# Shaping a minibinder against 7-cyano-7-deazaguanine reductase

The target is the NADPH-dependent 7-cyano-7-deazaguanine reductase of Trichormus variabilis. The site spans helices, strands and loops, and faces a two-helix minibinder of 84 residues.

Target sequence: MSNSSPETVSQPSQEVKYGEREIAEGQLITFPNPRVGRRYDINITLPEFTCKCPFSGYPDFATIYITYVPDERVVELKALKLYINSYRDRYISHEESANQILDDFVAACDPLEATVKADFTPRGNVHTVVEVKHRK

Starting binder: GLTLKEYIIEAIKLLIRFDKEDLRDLGKLIKKYKKEIKELEKNGGDPDYLENTKIAYQQNKDRYAHTKAEIKELKVELKEYENQ

Predicted starting complex, target first:
């Protein structure tokens, strides 16, 4: 209940309101880490990533693996799913997409450590896996 | 603006819509890969190319199954939120 559940969020002096634009844009949402000071890994698999090749315009498909050690905040999973889906119409390279996901993830929850691995479906005889790491 | 509960309800609805779009696109790709594999096997295509095409085919089948299961789970979750 104290993890990513929206039912446990409370604001003592001001009600938090969310804009319809944030939903459409896939903005990341975070909640307090229930065990600040405890070191533990969160492993998230997002198998439905798609974006568009900046050169051909054809879709690229990938499975995104996010592993992180939370500090004070954890990421809400519905918002993360929407954020990942926001790439579906973006023209972006394999390398840049993995880096952008990591940068946005770090900006949202400021983890102790995070890794993004983007495992793209093979095309022809080429299989690209991009792995990006962050530690503070 | 929306309350947090309303946000989650709208997010779930949007995720279901995206998943349904993905099922349609994946279905087309699965048919395309199946046809391509059959043609390569019949005509003796490059073995490495055939192997990679089979990998892509299986990955898209796995994505299809996952997406279908996710829609079912999202619909259950949506109903629970709407009944609160």
């Amino acid at each position: 209940m104290s993890n990513s559940s929206p039912e446990t969020v409370s604001q003592p002096s001001q009600e938090v309101k969310y804009g319809e634009r944030e939903i459409a844009e896939g903005q990341l949402i975070t909640f307090p880490n229930p065990r600040v000071g405890r070191r533990y890994d969160i492993n998230i698999t997002l198998p439905e990533f798609t974006c568009k090749c900046p050169f051909s315009g054809y879709p690229d498909f990938a499975t995104i693996y996010i592993t992180y050690v939370p500090d004070e905040r954890v990421v809400e999973l519905k918002a993360l799913k929407l954020y990942i889906n926001s790439y579906r119409d973006r023209y972006i390279s394999h390398e840049e997409s993995a880096n952008q996901i990591l940068d946005d993830f770090v900006a949202a929850c400021d983890p102790l450590e995070a890794t993004v691995k983007a495992d793209f479906t093979p095309r022809g005889n080429v299989h690209t896996v991009v792995e990006v790491k962050h530690r503070k | 603006g929306l309350t947090l509960k309303e946000y989650i309800i709208e997010a779930i609805k949007l995720l279901i819509r995206f998943d349904k779009e993905d099922l349609r696109d994946l279905g087309k790709l699965i048919k395309k890969y199946k046809k391509e594999i059959k043609e390569l096997e019949k005509n003796g295509g490059d073995p490495d190319y055939l192997e990679n095409t089979k990998i892509a085919y299986q990955q898209n089948k796995d994505r299809y199954a996952h997406t279908k299961a996710e829609i079912k789970e999202l619909k259950v979750e949506l109903k629970e939120y709407e009944n609160q």

All structures and binding effects here are computed, not measured. Each round modifies the parent, meaning the best design so far, and substitutions always refer to the binder.

## Around target E76 and K78

Round 1 is D48S/E70K/Y81M. Binder D48 grazes target N125, Y81 has no steady partner, and E70 pairs with target K81 while sitting near target E48. With these substitutions, predicted affinity probably decreases, so the parent stays. No reliable pose emerges; placing a lysine opposite target K81 is one possible cause.

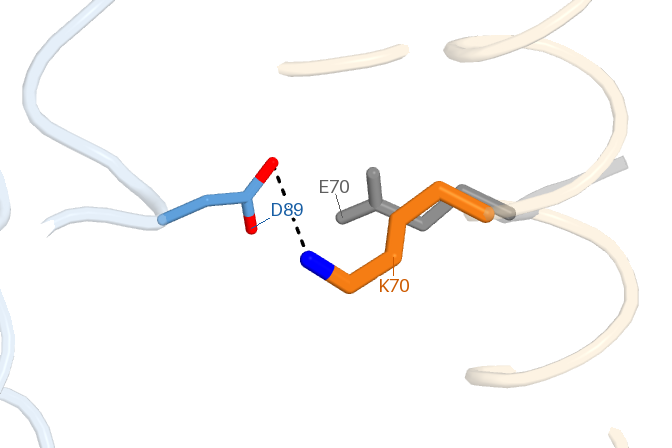
E70K near target D89, with the old binder overlaid on the new pose, the old side chain gray, the new one orange and the target blue. Each close-up shows one of several predicted models, with close polar atoms joined by dashes; some don't hold up in repeat predictions, and the text doesn't count them.

Round 2 is L4Y/I8Q. Binder L4 rests against target Y18, and I8 brushes target E76. Relative to the parent, the pair greatly raises predicted affinity and is kept. Y4 retains the Y18 contact and hydrogen-bonds to target E76, while Q8 bonds to target E76 and K78. Polar groups plausibly suit this charged patch better than plain hydrocarbon.

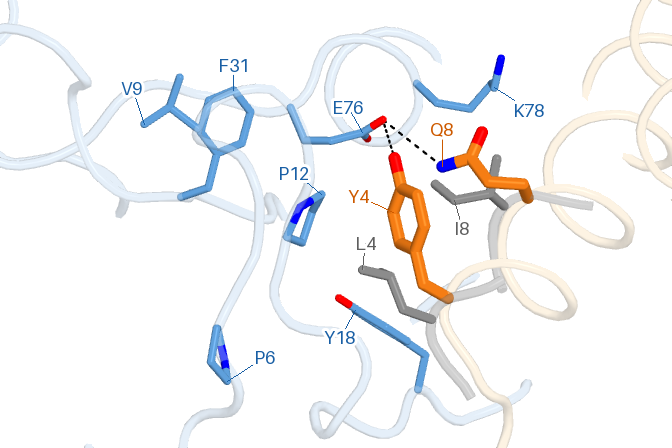
L4Y/I8Q with target Y18, E76 and K78.

## Along both binder helices

Round 3 is Y7F/F18E/L29W. Binder Y7 touches target Y18, I23 and I29; F18 lies against target N85 and R88; L29 meets target F61. This variant is a stronger binder in the model and becomes the parent. F7 keeps its neighbors and adds target E76, E18 hydrogen-bonds to target N85 and R88, and W29 covers target G57, Y58 and P59. Better polar matching and broader packing may both contribute.

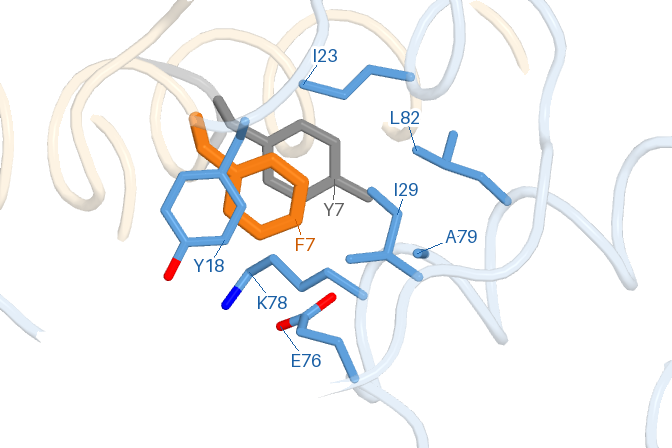
Y7F among target Y18, I23, I29 and E76.

Round 4 is D22E/Y33F/I55E/R63M. Binder D22 forms a salt bridge with target R88, Y33 touches target Y58, and I55 has no steady contact. R63 lies against target E48 and F61, hydrogen-bonding to target T50 and nearby backbone. Once these are introduced, predicted binding tightens, and all four carry forward. E22, F33 and M63 preserve the packing, though the salt bridge and the arginine's bonds disappear. E55 bonds to the backbone of target G124. Methionine may help by filling the space without burying a charge.

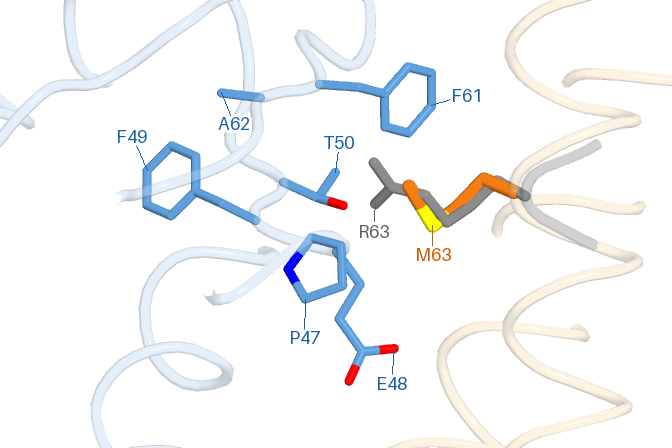
R63M beside target E48, T50 and F61.

Round 5 is F7Y/T67L. Binder F7 sits among target Y18, I23, I29 and E76, while T67 has no steady partner. The variant is expected to bind slightly more avidly and is kept. Y7 adds hydrogen bonds to target E76 and the A79 backbone, and L67 skims target E48 and R88. The restored hydroxyl may explain the gain.

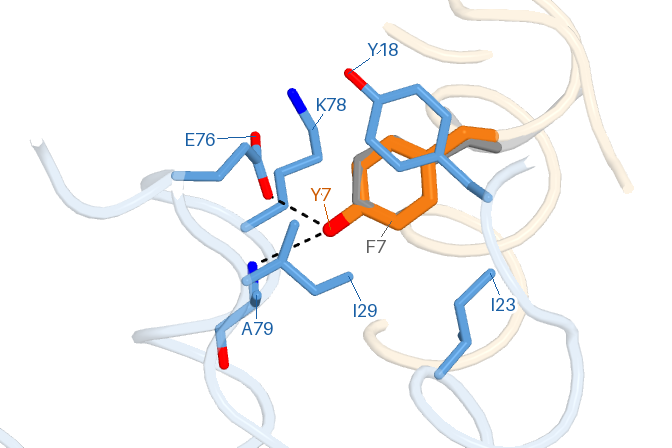
F7Y with target Y18, E76 and A79.

Round 6 is Y7K/I12W/L14E. Binder Y7 occupies that same pocket, I12 touches target K78, and L14 meets target I23 and L82. With these changes, computed affinity falls sharply, and the parent stays. The binder cannot be placed confidently, plausibly because two charges now face largely hydrophobic surface, though the bulky tryptophan could also matter.

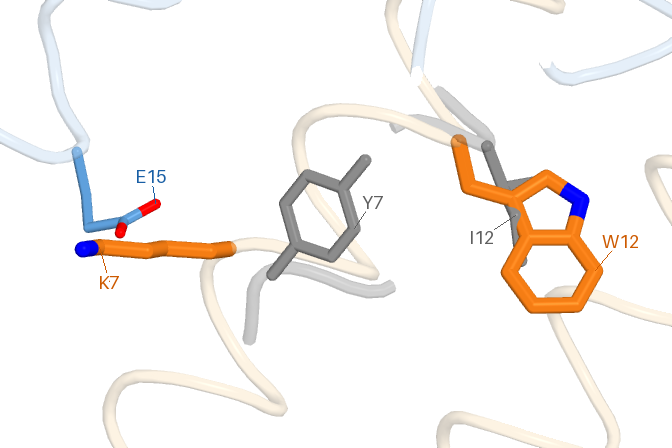
Y7K/I12W near target E15, with the old binder overlaid on the new pose.

Round 7 is G1V/M63K. Binder G1 grazes target V16, K17 and Y18, and M63 rests on target E48 and F61. Against the parent, the pair lowers predicted affinity and is dropped. V1 touches target K17, while K63 keeps the packing and bonds to target T50 and the E48 backbone. Those bonds may not repay the cost of stripping water from a charge.

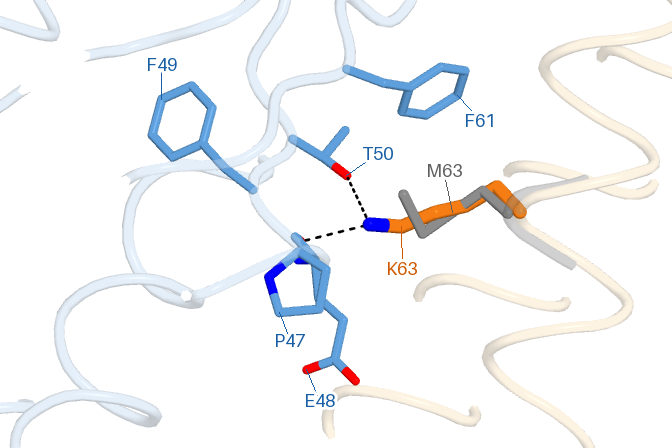
M63K beside target E48, T50 and F61.

## The target loops and neighboring helices

Round 8 is W29Y/E77D. Binder W29 covers target G57 through P59, and E77 pairs with target K78. Modelled binding is essentially no different, so the parent stays. Y29 touches target K52, Y58 and P59 and bonds to the G57 backbone, suggesting another aromatic can serve here. The shorter D77 loses its salt bridge.

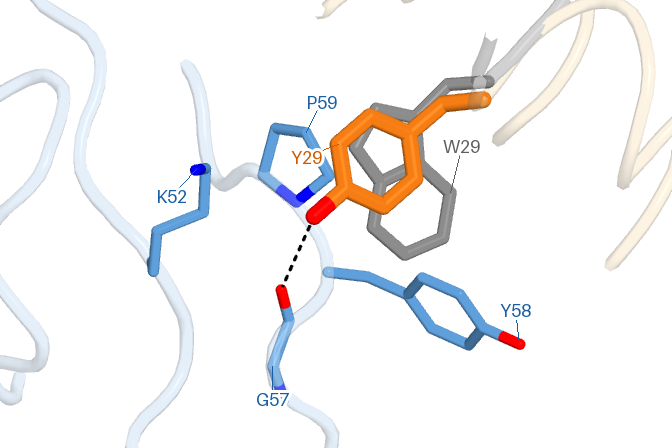
W29Y with target K52, G57, Y58 and P59.

Round 9 is A11V/E18L/F33Y/E55I. Binder A11 touches target K78 and F33 touches target Y58; E18 bonds to target N85 and R88, and E55 to target G124. Once these go in, the binder is predicted to become much weaker, and they are discarded. V11 contacts target I23, K78 and L82, Y33 stays on target Y58, and I55 meets target R123. Both glutamates' hydrogen bonds vanish, which may hurt, as might crowding by valine.

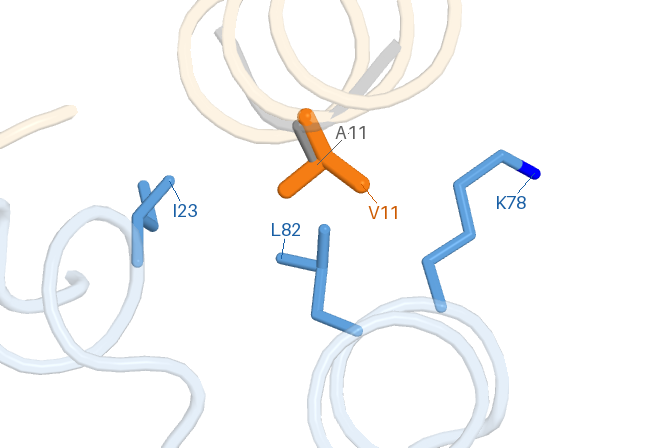
A11V among target I23, K78 and L82.

Round 10 is L2R/E18Q/E55L, changing the same glutamates plus binder L2, which touches target E20 and pairs backbones with target Y18. The variant is expected to bind about as well as the parent, which stays. R2 forms a salt bridge with target E20, Q18 keeps the bonds to target N85 and R88, and L55 loses the target G124 bond. That bond is apparently dispensable or compensated here.

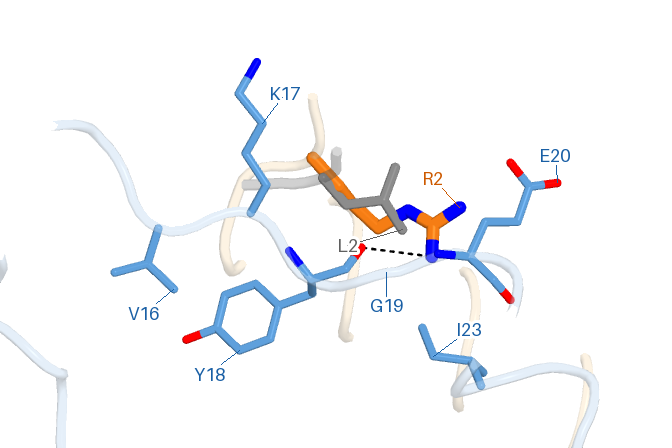
L2R with target Y18, E20 and I23.

Round 11 is L2W/W29I, replacing the binder residues against target E20 and the Y58 loop. With this pair, predicted affinity stays roughly put, and neither is kept. W2 spreads over target Y18, G19, E20 and I23 but loses the backbone pairing, while I29 holds target Y58 and P59 without G57. Gains and losses may cancel.

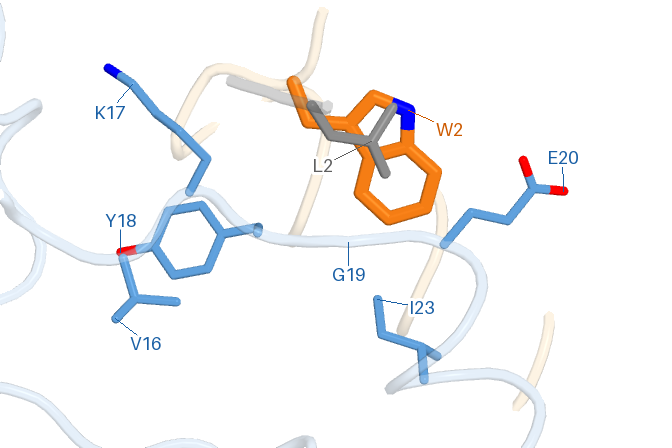
L2W with target Y18, G19, E20 and I23.

Round 12 is E22G/W29L/F33Y/N52E. Binder E22 leans on target R88, W29 and F33 share target Y58, and N52 grazes target G124. Compared with the parent, this set lowers computed affinity and is dropped. G22 and E52 have no steady partners, L29 misses target G57, and Y33 remains on target Y58. Reduced packing and glycine's tendency to loosen helices are plausible causes.

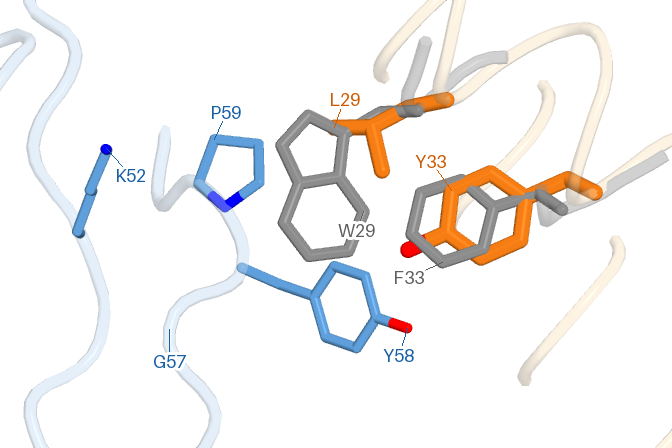
W29L/F33Y beside target G57, Y58 and P59.

Round 13 is T3F/E55V/L67I. Binder T3 skims target V16 and Y18, E55 bonds to target G124, and L67 brushes target E48 and R88. This variant is a far weaker binder in the model, so the parent stays. F3 meets target K17, I67 remains marginal, and V55 loses the hydrogen bond. Contacts alone hardly explain so large a drop; two beta-branched residues may destabilize the second helix.

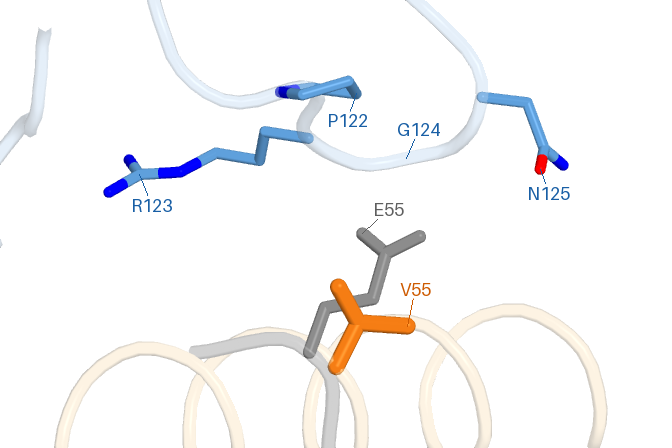
E55V near target P122, R123 and G124.

## Around target N85, R88 and F61

Round 14 is E22R/W29L/N60T. These binder residues rest on target R88, the Y58 loop and F61, respectively. Once they are changed, predicted binding weakens, and the parent stays. R22 bonds to target E48, T50 and N85, but binder E18 loses its hydrogen bonds, L29 retains only target P59, and T60 makes glancing contact. Thinner packing or the rearranged polar network could be responsible.

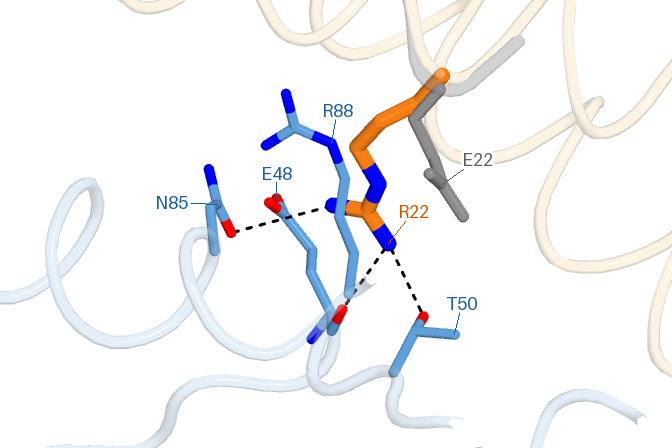
E22R among target E48, T50, N85 and R88.

Round 15 is E18D/N60T/A69V. Binder E18 bonds to target N85 and R88, N60 touches target F61, and A69 has no steady partner. The variant is expected to bind slightly more avidly and becomes the parent. D18 both bonds to and nestles against target N85, T60 meets target F61, and V69 stays unengaged. Binder Y49 and N52 gain hydrogen bonds to target Y58 and G124, respectively, perhaps reflecting a subtly better fit.

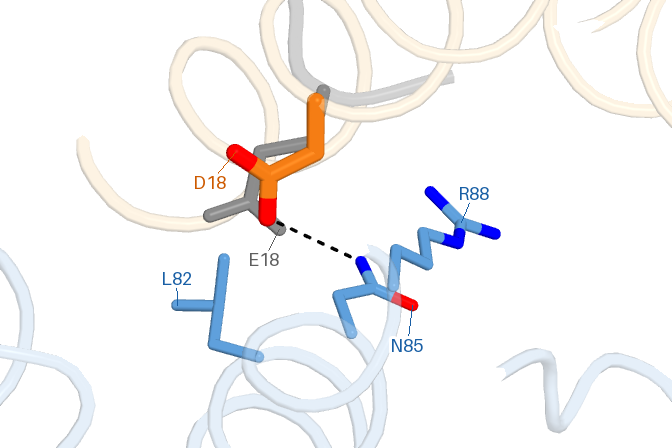
E18D with target L82, N85 and R88.

Round 16 is D25E/A56D/Q59M. Binder D25 pairs with target K52, A56 touches target Y58, and Q59 hydrogen-bonds to target T121, P122 and R123. With these substitutions, predicted affinity barely moves, and the parent stays. E25 loses its salt bridge and M59 offers only packing, possibly offset by a new salt bridge from D56 to target R123.

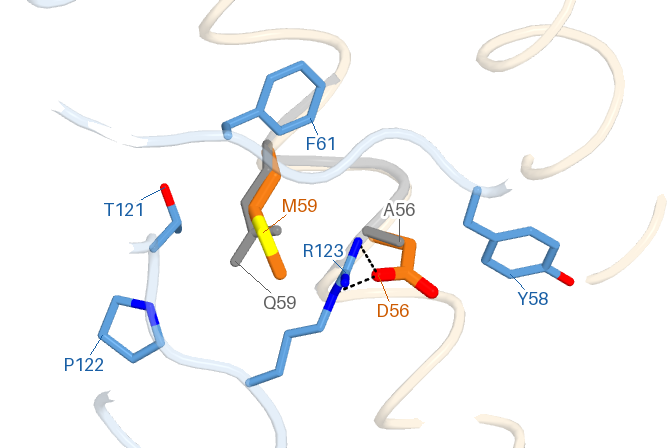
Q59M/A56D with target Y58, F61, T121 and R123.

## What this target wants

The best design comes from round 15 and is predicted to bind far better than the start, with a confidently modelled interface.

Final binder: GLTYKEYQIEAIKLLIRDDKEELRDLGKWIKKFKKEIKELEKNGGDPDYLENTKEAYQQTKDMYAHLKVEIKELKVELKEYENQ

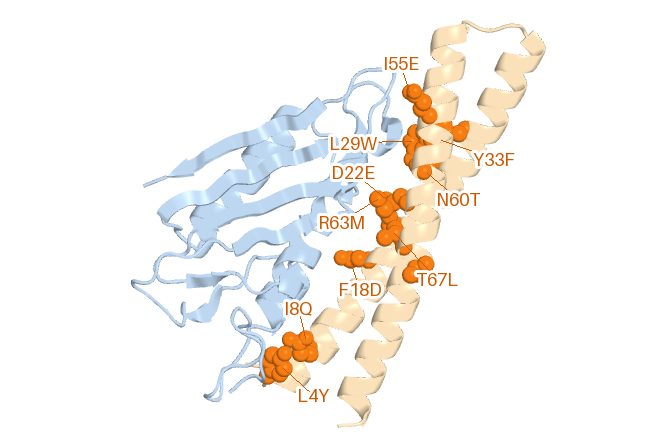
The final complex, with the target pale blue, the binder pale orange and side chains that differ from the start as orange spheres.

Because substitutions come in groups, individual preferences are inferences. On the binder's first helix, the predictions favor an aromatic at 7, hydrophobic residues at 14 and 15 against target L82, and the Y4/Q8 pair near target E76 and K78. They also favor a polar residue at 18 for target N85, and aromatics at 29 and 33 over target Y58 and P59, although isoleucine at 29 is tolerated in one combination.

On the second helix, they favor uncharged M63 against target E48 and F61, with E55 and Q59 bonding to the target loop from T121 to G124, though each of those two can be replaced in some combinations.

The predictions argue against charges at binder positions 7 and 14, lysine at 63 and probably 70, glycine or arginine at 22 combined with leucine at 29, and beta-branched residues at 55.